The target is a phosphopantetheine-binding protein from Actinomyces israelii.

Target sequence: MKEAEVSELRAHAQKRFDLVGRVTEMLIDGLDLPDDPARVDPDQPLFGRGLELDSLDTLEIVSLIDEEYSVTLEDTPAAFGSINKIVDQLCDRRS

Starting nanobody, numbered sequentially along the chain: EVQLVESGGGLVQAGGSLRLSCVASGIFAGPVVMAWYRQPPGNERDWVATIRVRTTDYADSVKGRFTVSRDNAKNTLYLQMNSLEPEDTATYYCWDKFSNIWGQGTLVTVSS

The predicted pose of the binder on its target:
């Protein structure tokens, strides 16, 4: 693998890592959740037993994402399954 | 790599005002929780203010005189300092909670 290709792969991974961490921090802080952002698994469910969010929290999540990233998320269960699902949409919309 | 660069420090007379800036780079999502700290000459670093998603908190010693704000489009954190006192003399640092990175600081000197 060429050095330039390895560098690009590392840059993509670092960008994703940053985005996952900051979206997690934003949701925990913005929704006033008791969880430690550093201990949240980005694949863990947002609703039910995961972060214990309910379907009404969806509107607040959409508002937070729009305020911070200027992206309008789809209001669907698939879009809000986990932190990683939200970040997938951000990467698709901001690319 | 996250980098924070403070600016806007200088010499000001008591009762005056200054506005500090902290420009963040290497952040691919906007900064979420950031803070200002200060280190008076010969003393330990003291907390000044924290800006969060929905709230801002201030140390008792600066409430009513200092205001934190943020411009997410520019990845810049501001500290508006009014009614400055000689006791506010310090090197001011900004801090990004997620990365745990500090800036190199900007010196504020308040003369009587």
């Amino acid at each position: 693998m060429k050095e330039a290709e390895v560098s690009e792969l590392r840059a993509h991974a670092q960008k994703r890592f940053d985005l996952v961490g900051r979206v997690t921090e934003m949701l925990i802080d913005g929704l006033d959740l008791p969880d430690d952002p550093a201990r949240v698994d980005p694949d863990q469910p947002l609703f039910g037993r995961g972060l214990e969010l309910d379907s009404l929290d969806t509107l607040e999540i959409v508002s937070l994402i729009d305020e911070e990233y200027s992206v309008t998320l789809e209001d669907t269960p698939a879009a809000f399954g986990s932190i990683n699902k939200i970040v997938d949409q951000l990467c698709d919309r901001r690319s | 790599e996250v980098q924070l660069v403070e600016s806007g420090g200088g010499l000001v007379q008591a009762g005056g005002s200054l506005r500090l800036s902290c420009v963040a780079s290497g952040i691919f999502a906007g900064p979420v929780v950031m803070a200002w700290y200060r280190q008076p000459p010969g003393n330990e670093r003291d907390w000044v203010a924290t800006i969060r998603v929905r709230t801002t908190d201030y140390a008792d010693s600066v409430k009513g005189r200092f205001t934190v704000s943020r411009d997410n489009a520019k990845n810049t954190l501001y500290l508006q300092m009014n009614s400055l006192e000689p006791e506010d003399t310090a090197t001011y640092y900004c801090w990004d909670k997620f990365s745990n990175i500090w800036g190199q600081g900007t010196l504020v000197t308040v003369s009587s």

All structures and binding outcomes here are computed predictions, not assay results.

How does p.Arg52Pro with p.Phe98Trp look for binding? Poor: predicted binding deteriorates sharply, and the starting design remains the running best. There, Arg52 in CDR2 forms a salt bridge with target Asp29, while Phe98 in CDR3 rests against target Gly21 and Arg22. Proline cannot supply that salt bridge, but the variant has no reliable pose, and neither mutation can be blamed individually.

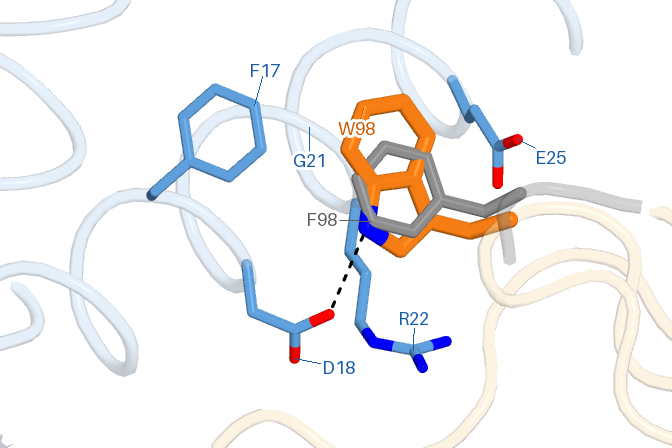
The p.Phe98Trp site with target Gly21, Arg22 and Glu25, showing the old side chain in gray, the new in orange and target residues in blue. The close-ups each come from a single predicted structure, whose polar contacts are dashed; the text goes by what most predictions agree on, which may be fewer bonds.

Can p.Ala29Val with p.Arg52Glu be regarded as beneficial for engaging the target? No, the pair is predicted to be highly detrimental. Ala29 in CDR1 nestles against target Leu19, Arg22 and Tyr69, its backbone hydrogen-bonding to target Asp18. Branched valine may crowd this spot, and Glu52 would face an acid, though the variant's placement is too uncertain to confirm either idea.

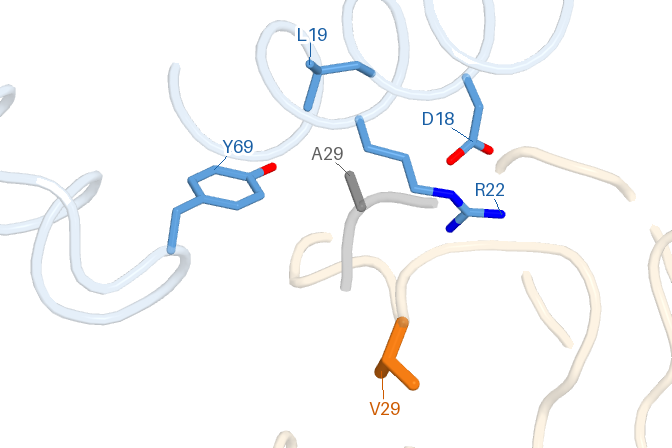
The p.Ala29Val site, overlaid on the earlier pose, with target Asp18, Leu19, Arg22 and Tyr69.

Does the variant with p.Ile27Trp, p.Phe28Tyr and p.Val32Gln retain, exceed or fall short of the running best's predicted binding? It falls far short. In the unmutated CDR1, Ile27 leans on target Arg22, Phe28 on target Lys15 and Asp18, and Val32 on target Arg22, Glu25 and Met26. All three side chains grow, perhaps overfilling the interface, but no dependable pose emerges.

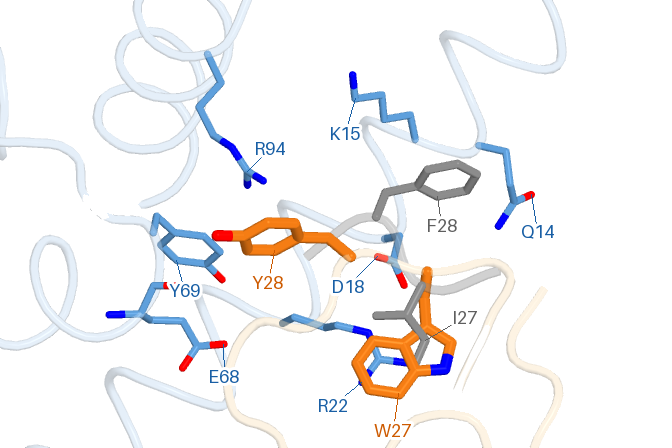
The p.Phe28Tyr and p.Ile27Trp sites, overlaid on the earlier pose, with target Lys15, Asp18 and Arg22.

How does p.Arg52Glu alone look for binding? Poor: predicted binding deteriorates, and the pose is uncertain. Arginine's salt bridge to target Asp29 is traded for a negative charge, so repulsion is a reasonable inference. The decline is smaller than when p.Ala29Val accompanies it, suggesting that the valine carries its own cost.

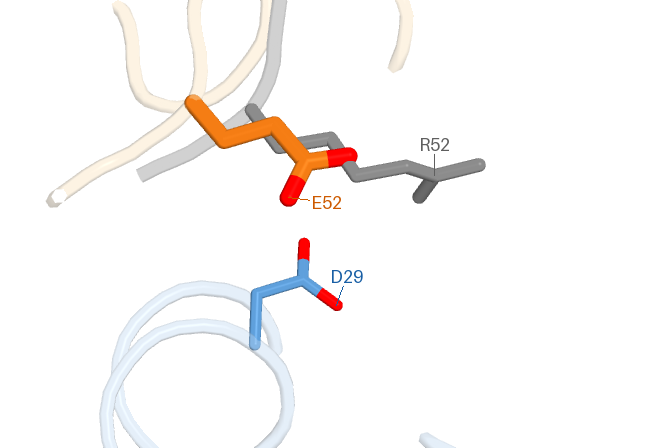
The p.Arg52Glu site with target Asp29.

Can p.Val53Ile with p.Arg54Pro be regarded as beneficial? No, it is strongly detrimental in the prediction. In CDR2, Val53 lies against target Met26, Asp29 and Gly30, with a backbone hydrogen bond to that aspartate, and Arg54 pairs with target Glu60. Proline removes the positive charge and could distort the loop. The variant cannot be placed reliably, and isoleucine's share is unknown.

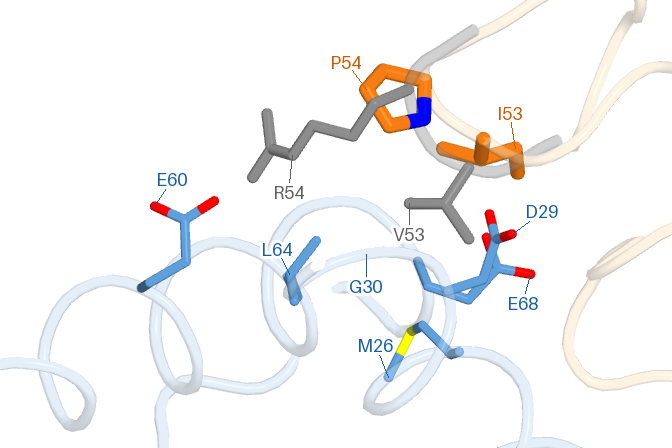
The p.Val53Ile and p.Arg54Pro sites, overlaid on the earlier pose, with target Met26, Asp29, Gly30 and Glu60.

Does combining p.Val53Asn, p.Asp96Gln and p.Lys97Asn retain, exceed or fall short of the running best's expected binding? It falls short by a wide margin. Polar asparagine replaces the valine beside target Met26, and neutral glutamine cannot reproduce CDR3 Asp96's salt bridge to target Arg22. Lys97 only grazes target Glu25. The first two losses seem likelier causes, but there is no trustworthy pose to examine.

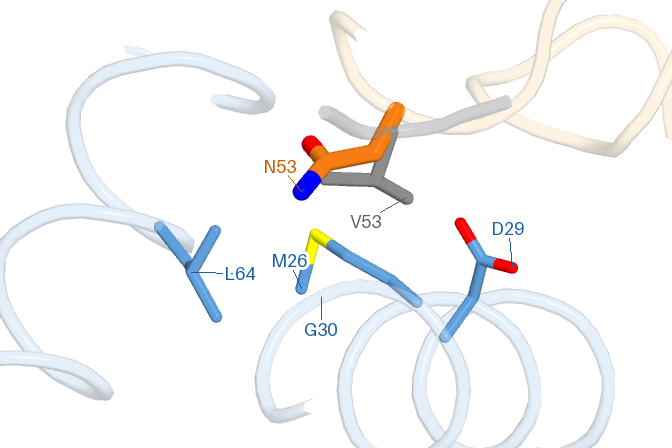
The p.Val53Asn site, overlaid on the earlier pose, with target Met26, Asp29 and Gly30.

How does p.Val32Tyr look for binding? Poor, with predicted binding deteriorating. The compact binder valine fits against target Arg22, Glu25 and Met26, neighbors on one face of a helix. An aromatic ring probably needs more room than they leave, although the variant's position remains unresolved.

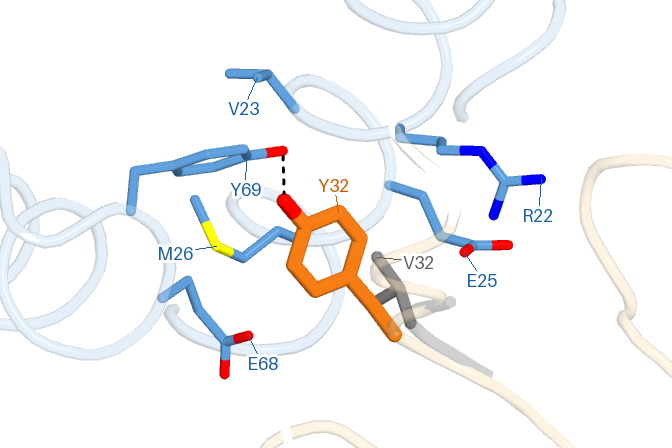
The p.Val32Tyr site with target Arg22, Glu25 and Met26.

Can p.Pro31Leu be regarded as beneficial for engaging the target? No, it is computed to be severely detrimental. Pro31 in CDR1 merely brushes target Arg22 and Glu68, and the variant has no settled pose, so contacts do not explain the loss. Proline restricts the backbone and may hold the loop in a useful shape.

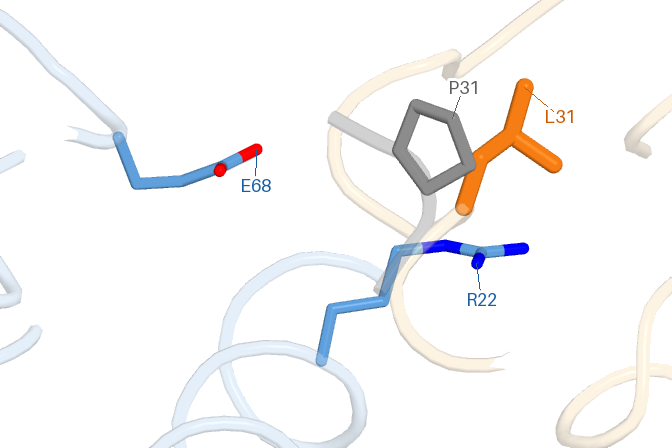
The p.Pro31Leu site, overlaid on the earlier pose, with target Arg22 and Glu68.

Does the p.Arg52His variant retain, exceed or fall short of the running best's predicted binding? It exceeds it and becomes the running best. Histidine stays against target Asp29, with a hydrogen bond replacing the salt bridge, and binder Val33 now touches that aspartate too. A shorter hydrogen-bond donor may allow a closer fit while avoiding the repulsion expected from glutamate.

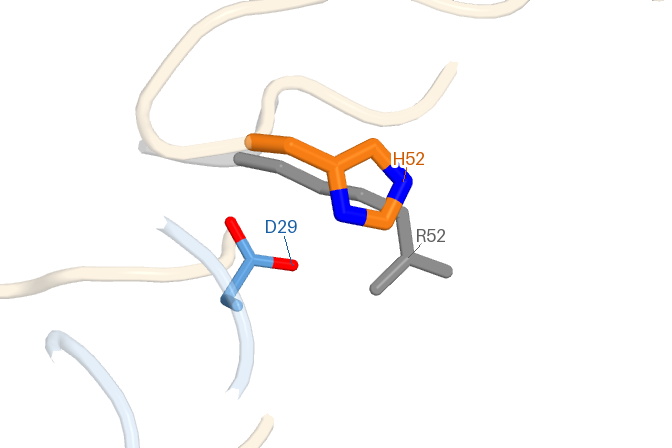
The p.Arg52His site with target Asp29.

With His52 carried forward, how does p.Phe28Gly look for binding? Poor: modelled binding deteriorates. The ring's packing against target Lys15 and Asp18 disappears, and the backbone hydrogen-bonds to target Arg94 instead of Asp18. Binder Ala29 also loses its bond to target Asp18, and Val32 its contact with target Arg22. In this version of CDR1, removing the ring appears to shift the loop.

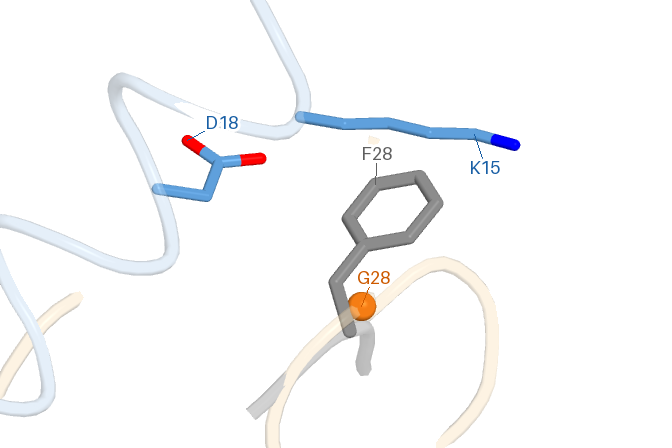
The p.Phe28Gly site with target Lys15 and Asp18.

Can p.Pro31Leu be regarded as beneficial alongside His52? No, it is again predicted to be very detrimental, leaving no credible pose. Proline's contact with target Arg22 and Glu68 is still marginal, so the repeated loss supports a role in shaping the loop.

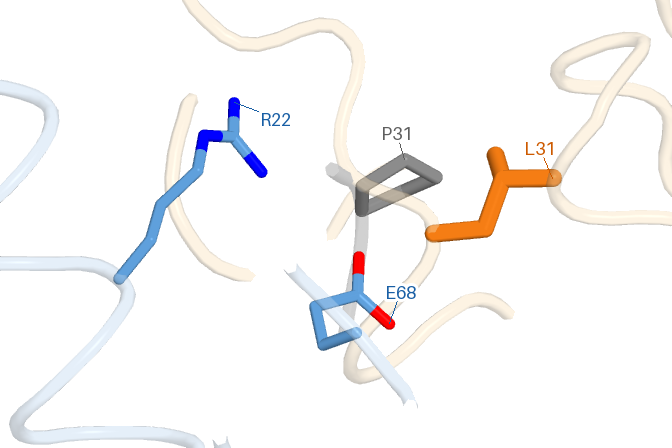
The p.Pro31Leu site, overlaid on the earlier pose, with target Arg22 and Glu68.

Does the p.Val33Ser variant retain, exceed or fall short of the running best's computed binding? It falls far short. Val33 in CDR1 sits against target Glu25 and Asp29. A hydroxyl might seem suited to these acids, but serine gives up valine's branched, nonpolar surface. That surface may be what matters, though the variant's pose is too doubtful to tell.

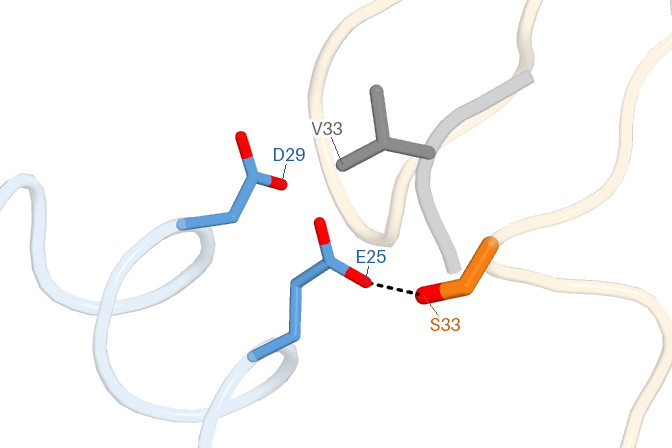
The p.Val33Ser site with target Glu25 and Asp29.

How does p.Val53Met with p.Phe98Glu look for binding? Very poor: predicted binding deteriorates greatly, with no convincing pose. Methionine puts a longer chain where valine meets target Met26, Asp29 and Gly30. Glutamate removes the ring covering target Asp18, Gly21 and Arg22 and brings negative charge near that aspartate. Either mutation could be responsible.

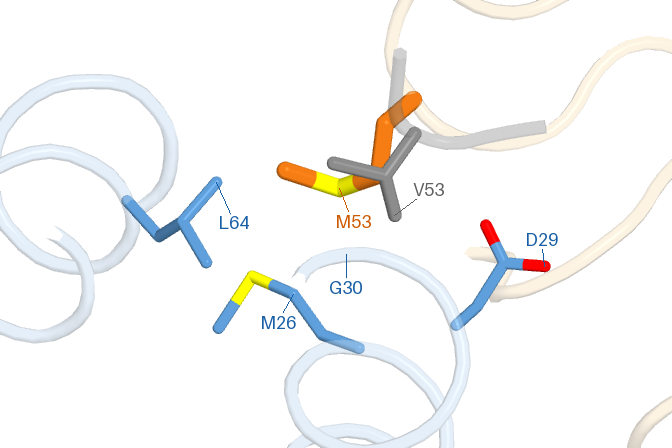
The p.Val53Met site, overlaid on the earlier pose, with target Met26, Asp29 and Gly30.

Can p.Pro31Leu with p.Val33Arg be regarded as beneficial? No, the prediction is heavily detrimental. Arginine could in principle pair with target Glu25 or Asp29, where valine sits, but no reliable pose shows this. Since p.Pro31Leu causes a large loss alone, this design says little about arginine beyond its failure to compensate.

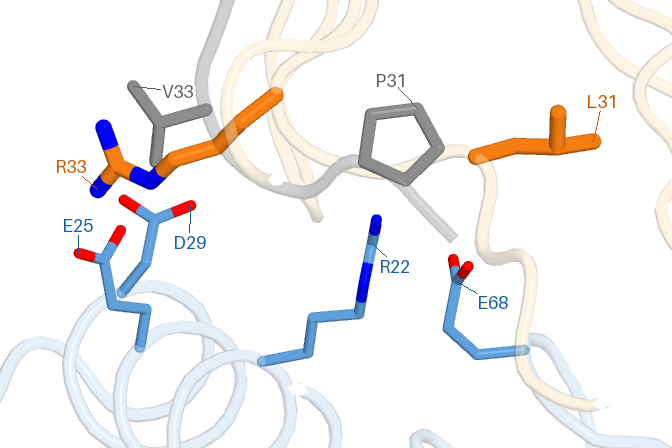
The p.Val33Arg and p.Pro31Leu sites with target Arg22, Glu25, Asp29 and Glu68.

Does p.Ile27Leu with p.Ala29Gly retain, exceed or fall short of the running best's predicted binding? It roughly retains it, so neither mutation is adopted. Leucine leans on target Arg22 as isoleucine does. Gly29 gives up alanine's packing, and its backbone bonds to target Tyr69 instead of Asp18. The Phe28 backbone switches from target Asp18 to Arg22, which the binder's Gly30 backbone also engages. These gains and losses appear to balance.

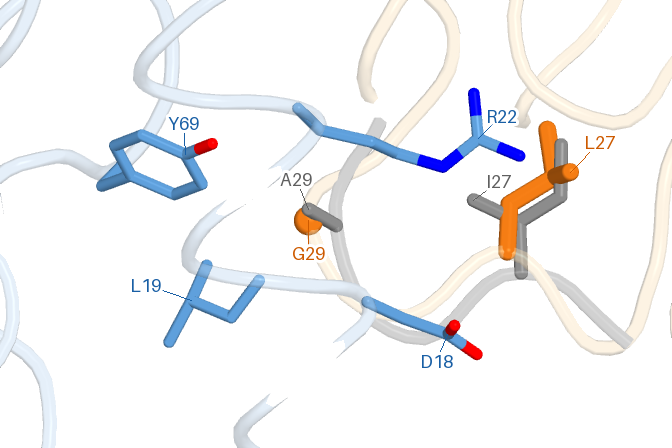
The p.Ala29Gly and p.Ile27Leu sites with target Asp18, Leu19, Arg22 and Tyr69.

How does p.Ala29Gly with p.Gly30His look for binding? Very promising: predicted binding improves greatly, making this the running best. The binder's Gly30 only skims target Arg22, Glu68 and Tyr69, whereas His30 presses against the latter two. It hydrogen-bonds to the backbone of target Glu68, and its own backbone bonds to target Tyr69. Gly29 sheds alanine's packing but keeps the bond to target Asp18, while Val32 loses contact with target Arg22. Histidine's new contacts plausibly help, but it is never tested without Gly29, which may make room for it.

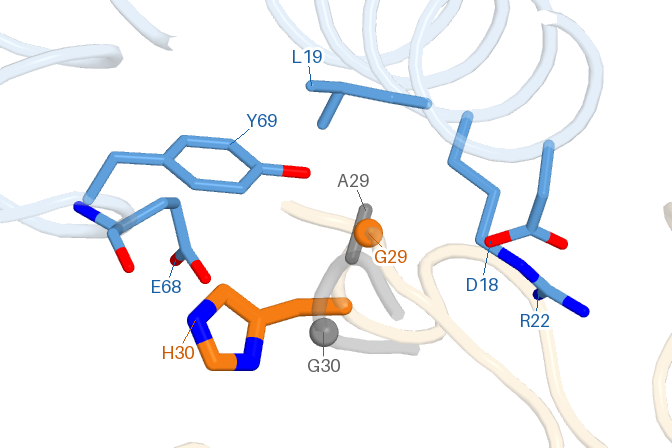
The p.Ala29Gly and p.Gly30His sites with target Asp18, Leu19, Arg22, Glu68 and Tyr69.

With Gly29, His30 and His52 in place, can p.Ile27Leu, p.Phe28Gly and p.Phe98Trp together be regarded as beneficial? Yes, they are predicted to be beneficial, and all three enter the running best. Trp98 keeps phenylalanine's contacts with target Gly21 and Arg22 and extends to target Glu25, Pro37 and Ala38. Leu27 stays against target Arg22 and adds a backbone bond to target Lys15, and Val32 regains target Arg22. Gly28 loses the ring's packing but this time preserves the backbone bond to target Asp18, so its effect seems to depend on the surrounding loop. The credit cannot be divided among the three.

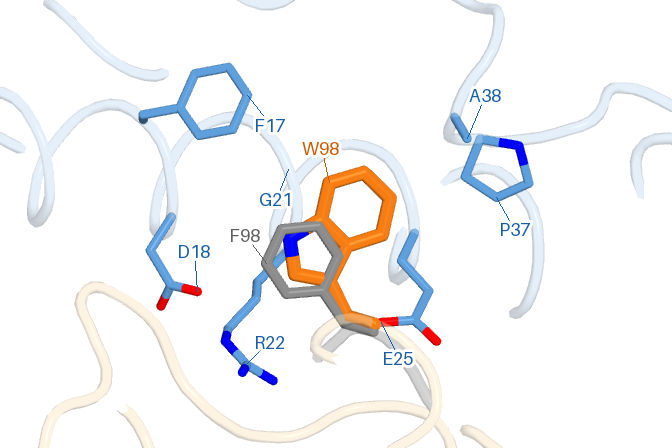
The p.Phe98Trp site with target Gly21, Arg22, Glu25, Pro37 and Ala38.

Does the variant with p.Gly28Asp, p.Pro31Tyr and p.Trp98Phe retain, exceed or fall short of the running best's modelled binding? It falls far short. Asp28 touches target Lys15 but puts negative charge near target Asp18, where glycine makes a backbone bond. Tyr31, like proline, scarcely meets the target. Phe98 contacts target Asp18, Gly21 and Arg22 but no longer reaches Glu25, Pro37 or Ala38. Backbone bonds from Leu27, Gly29 and His30 also vanish. Repulsion, an altered loop and the smaller ring may all contribute.

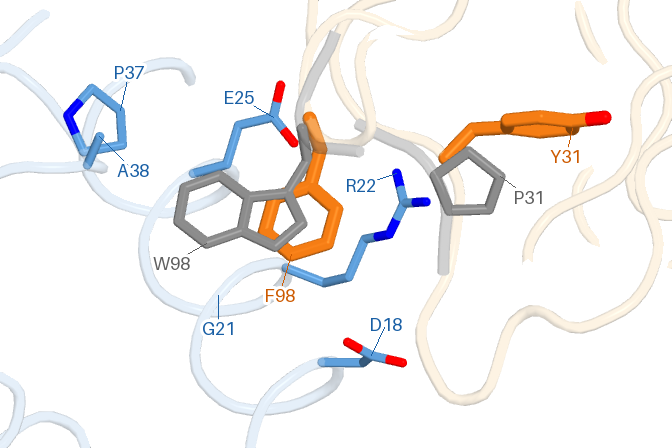
The p.Trp98Phe and p.Pro31Tyr sites with target Gly21, Arg22, Glu25, Pro37 and Ala38.

How do p.Leu27Asp, p.Val33Thr and p.Arg54Lys together look for binding? Poor: predicted binding deteriorates steeply. Lys54 preserves the salt bridge to target Glu60, Thr33 trades packing for hydrogen bonds to target Glu25 and Asp29, and Trp98 gains contact with target Phe17. However, Asp27 rests against target Lys15 without leucine's backbone bond or its packing on target Arg22. Gly28 bonds to that arginine instead of target Asp18, while Gly29 and His30 lose their backbone bonds to target Asp18 and Tyr69. The disturbed CDR1 may outweigh the new contacts, though no mutation is isolated.

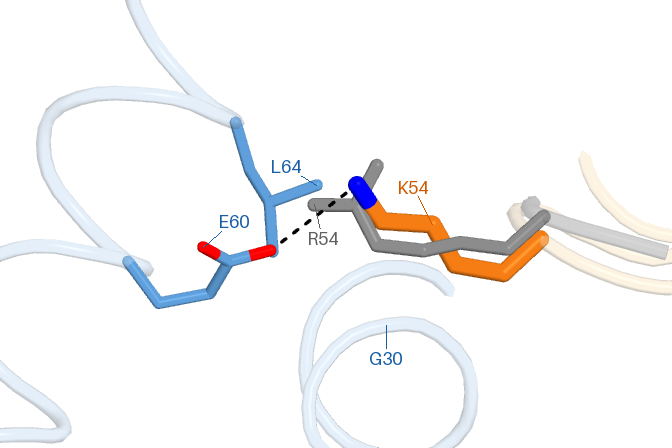
The p.Arg54Lys site with target Gly30, Glu60 and Leu64.

The best design overall carries p.Ile27Leu, p.Phe28Gly, p.Ala29Gly, p.Gly30His, p.Arg52His and p.Phe98Trp. It has a confidently modelled interface and is predicted to bind far better than the starting nanobody.

Final sequence: EVQLVESGGGLVQAGGSLRLSCVASGLGGHPVVMAWYRQPPGNERDWVATIHVRTTDYADSVKGRFTVSRDNAKNTLYLQMNSLEPEDTATYYCWDKWSNIWGQGTLVTVSS

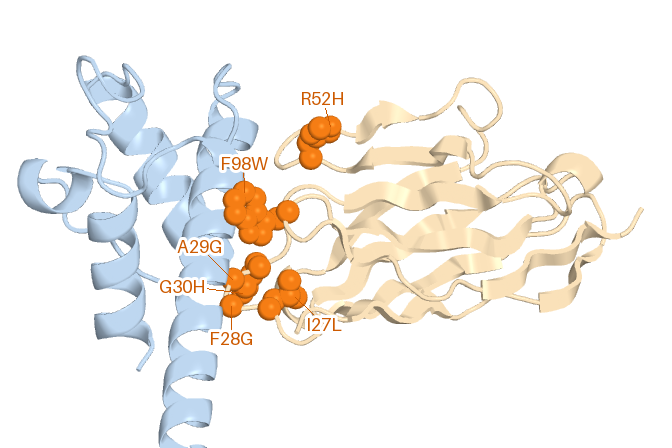
The final complex, with the target in pale blue, the binder in pale orange and side chains that differ from the start as orange spheres.

The predictions favor a binder that closely follows the target's helical surface from Lys15 to Gly30 and also reaches target Glu68 and Tyr69. In CDR1, that means a nonpolar leucine at 27 against target Arg22, glycines at 28 and 29 whose backbones bond to target Asp18, and histidine at 30 beside target Glu68 and Tyr69. These are supported as a set, since Gly28 alone is unfavorable in the earlier loop. Pro31 appears important for shape, and compact valines at 32, 33 and 53 cover target Glu25, Met26 and Asp29.

Elsewhere, the favored design offers histidine at 52 as a hydrogen-bond partner for target Asp29 and a broad tryptophan ring at 98 reaching from target Gly21 to Pro37 and Ala38. It keeps the salt bridges from Arg54 to target Glu60 and from Asp96 to target Arg22, and framework Asn72's hydrogen bond to target Glu68, though none is tested alone.

The predictions argue most directly against glutamate at 52, leucine at 31, tyrosine at 32 and serine at 33. Evidence from combined mutations also discourages acids at 27, 28 and 98, valine at 29, proline at 52 or 54, and replacing Val53. Even beside the target's many charged residues, they tend to favor snug packing and intact backbone hydrogen bonds over additional charge.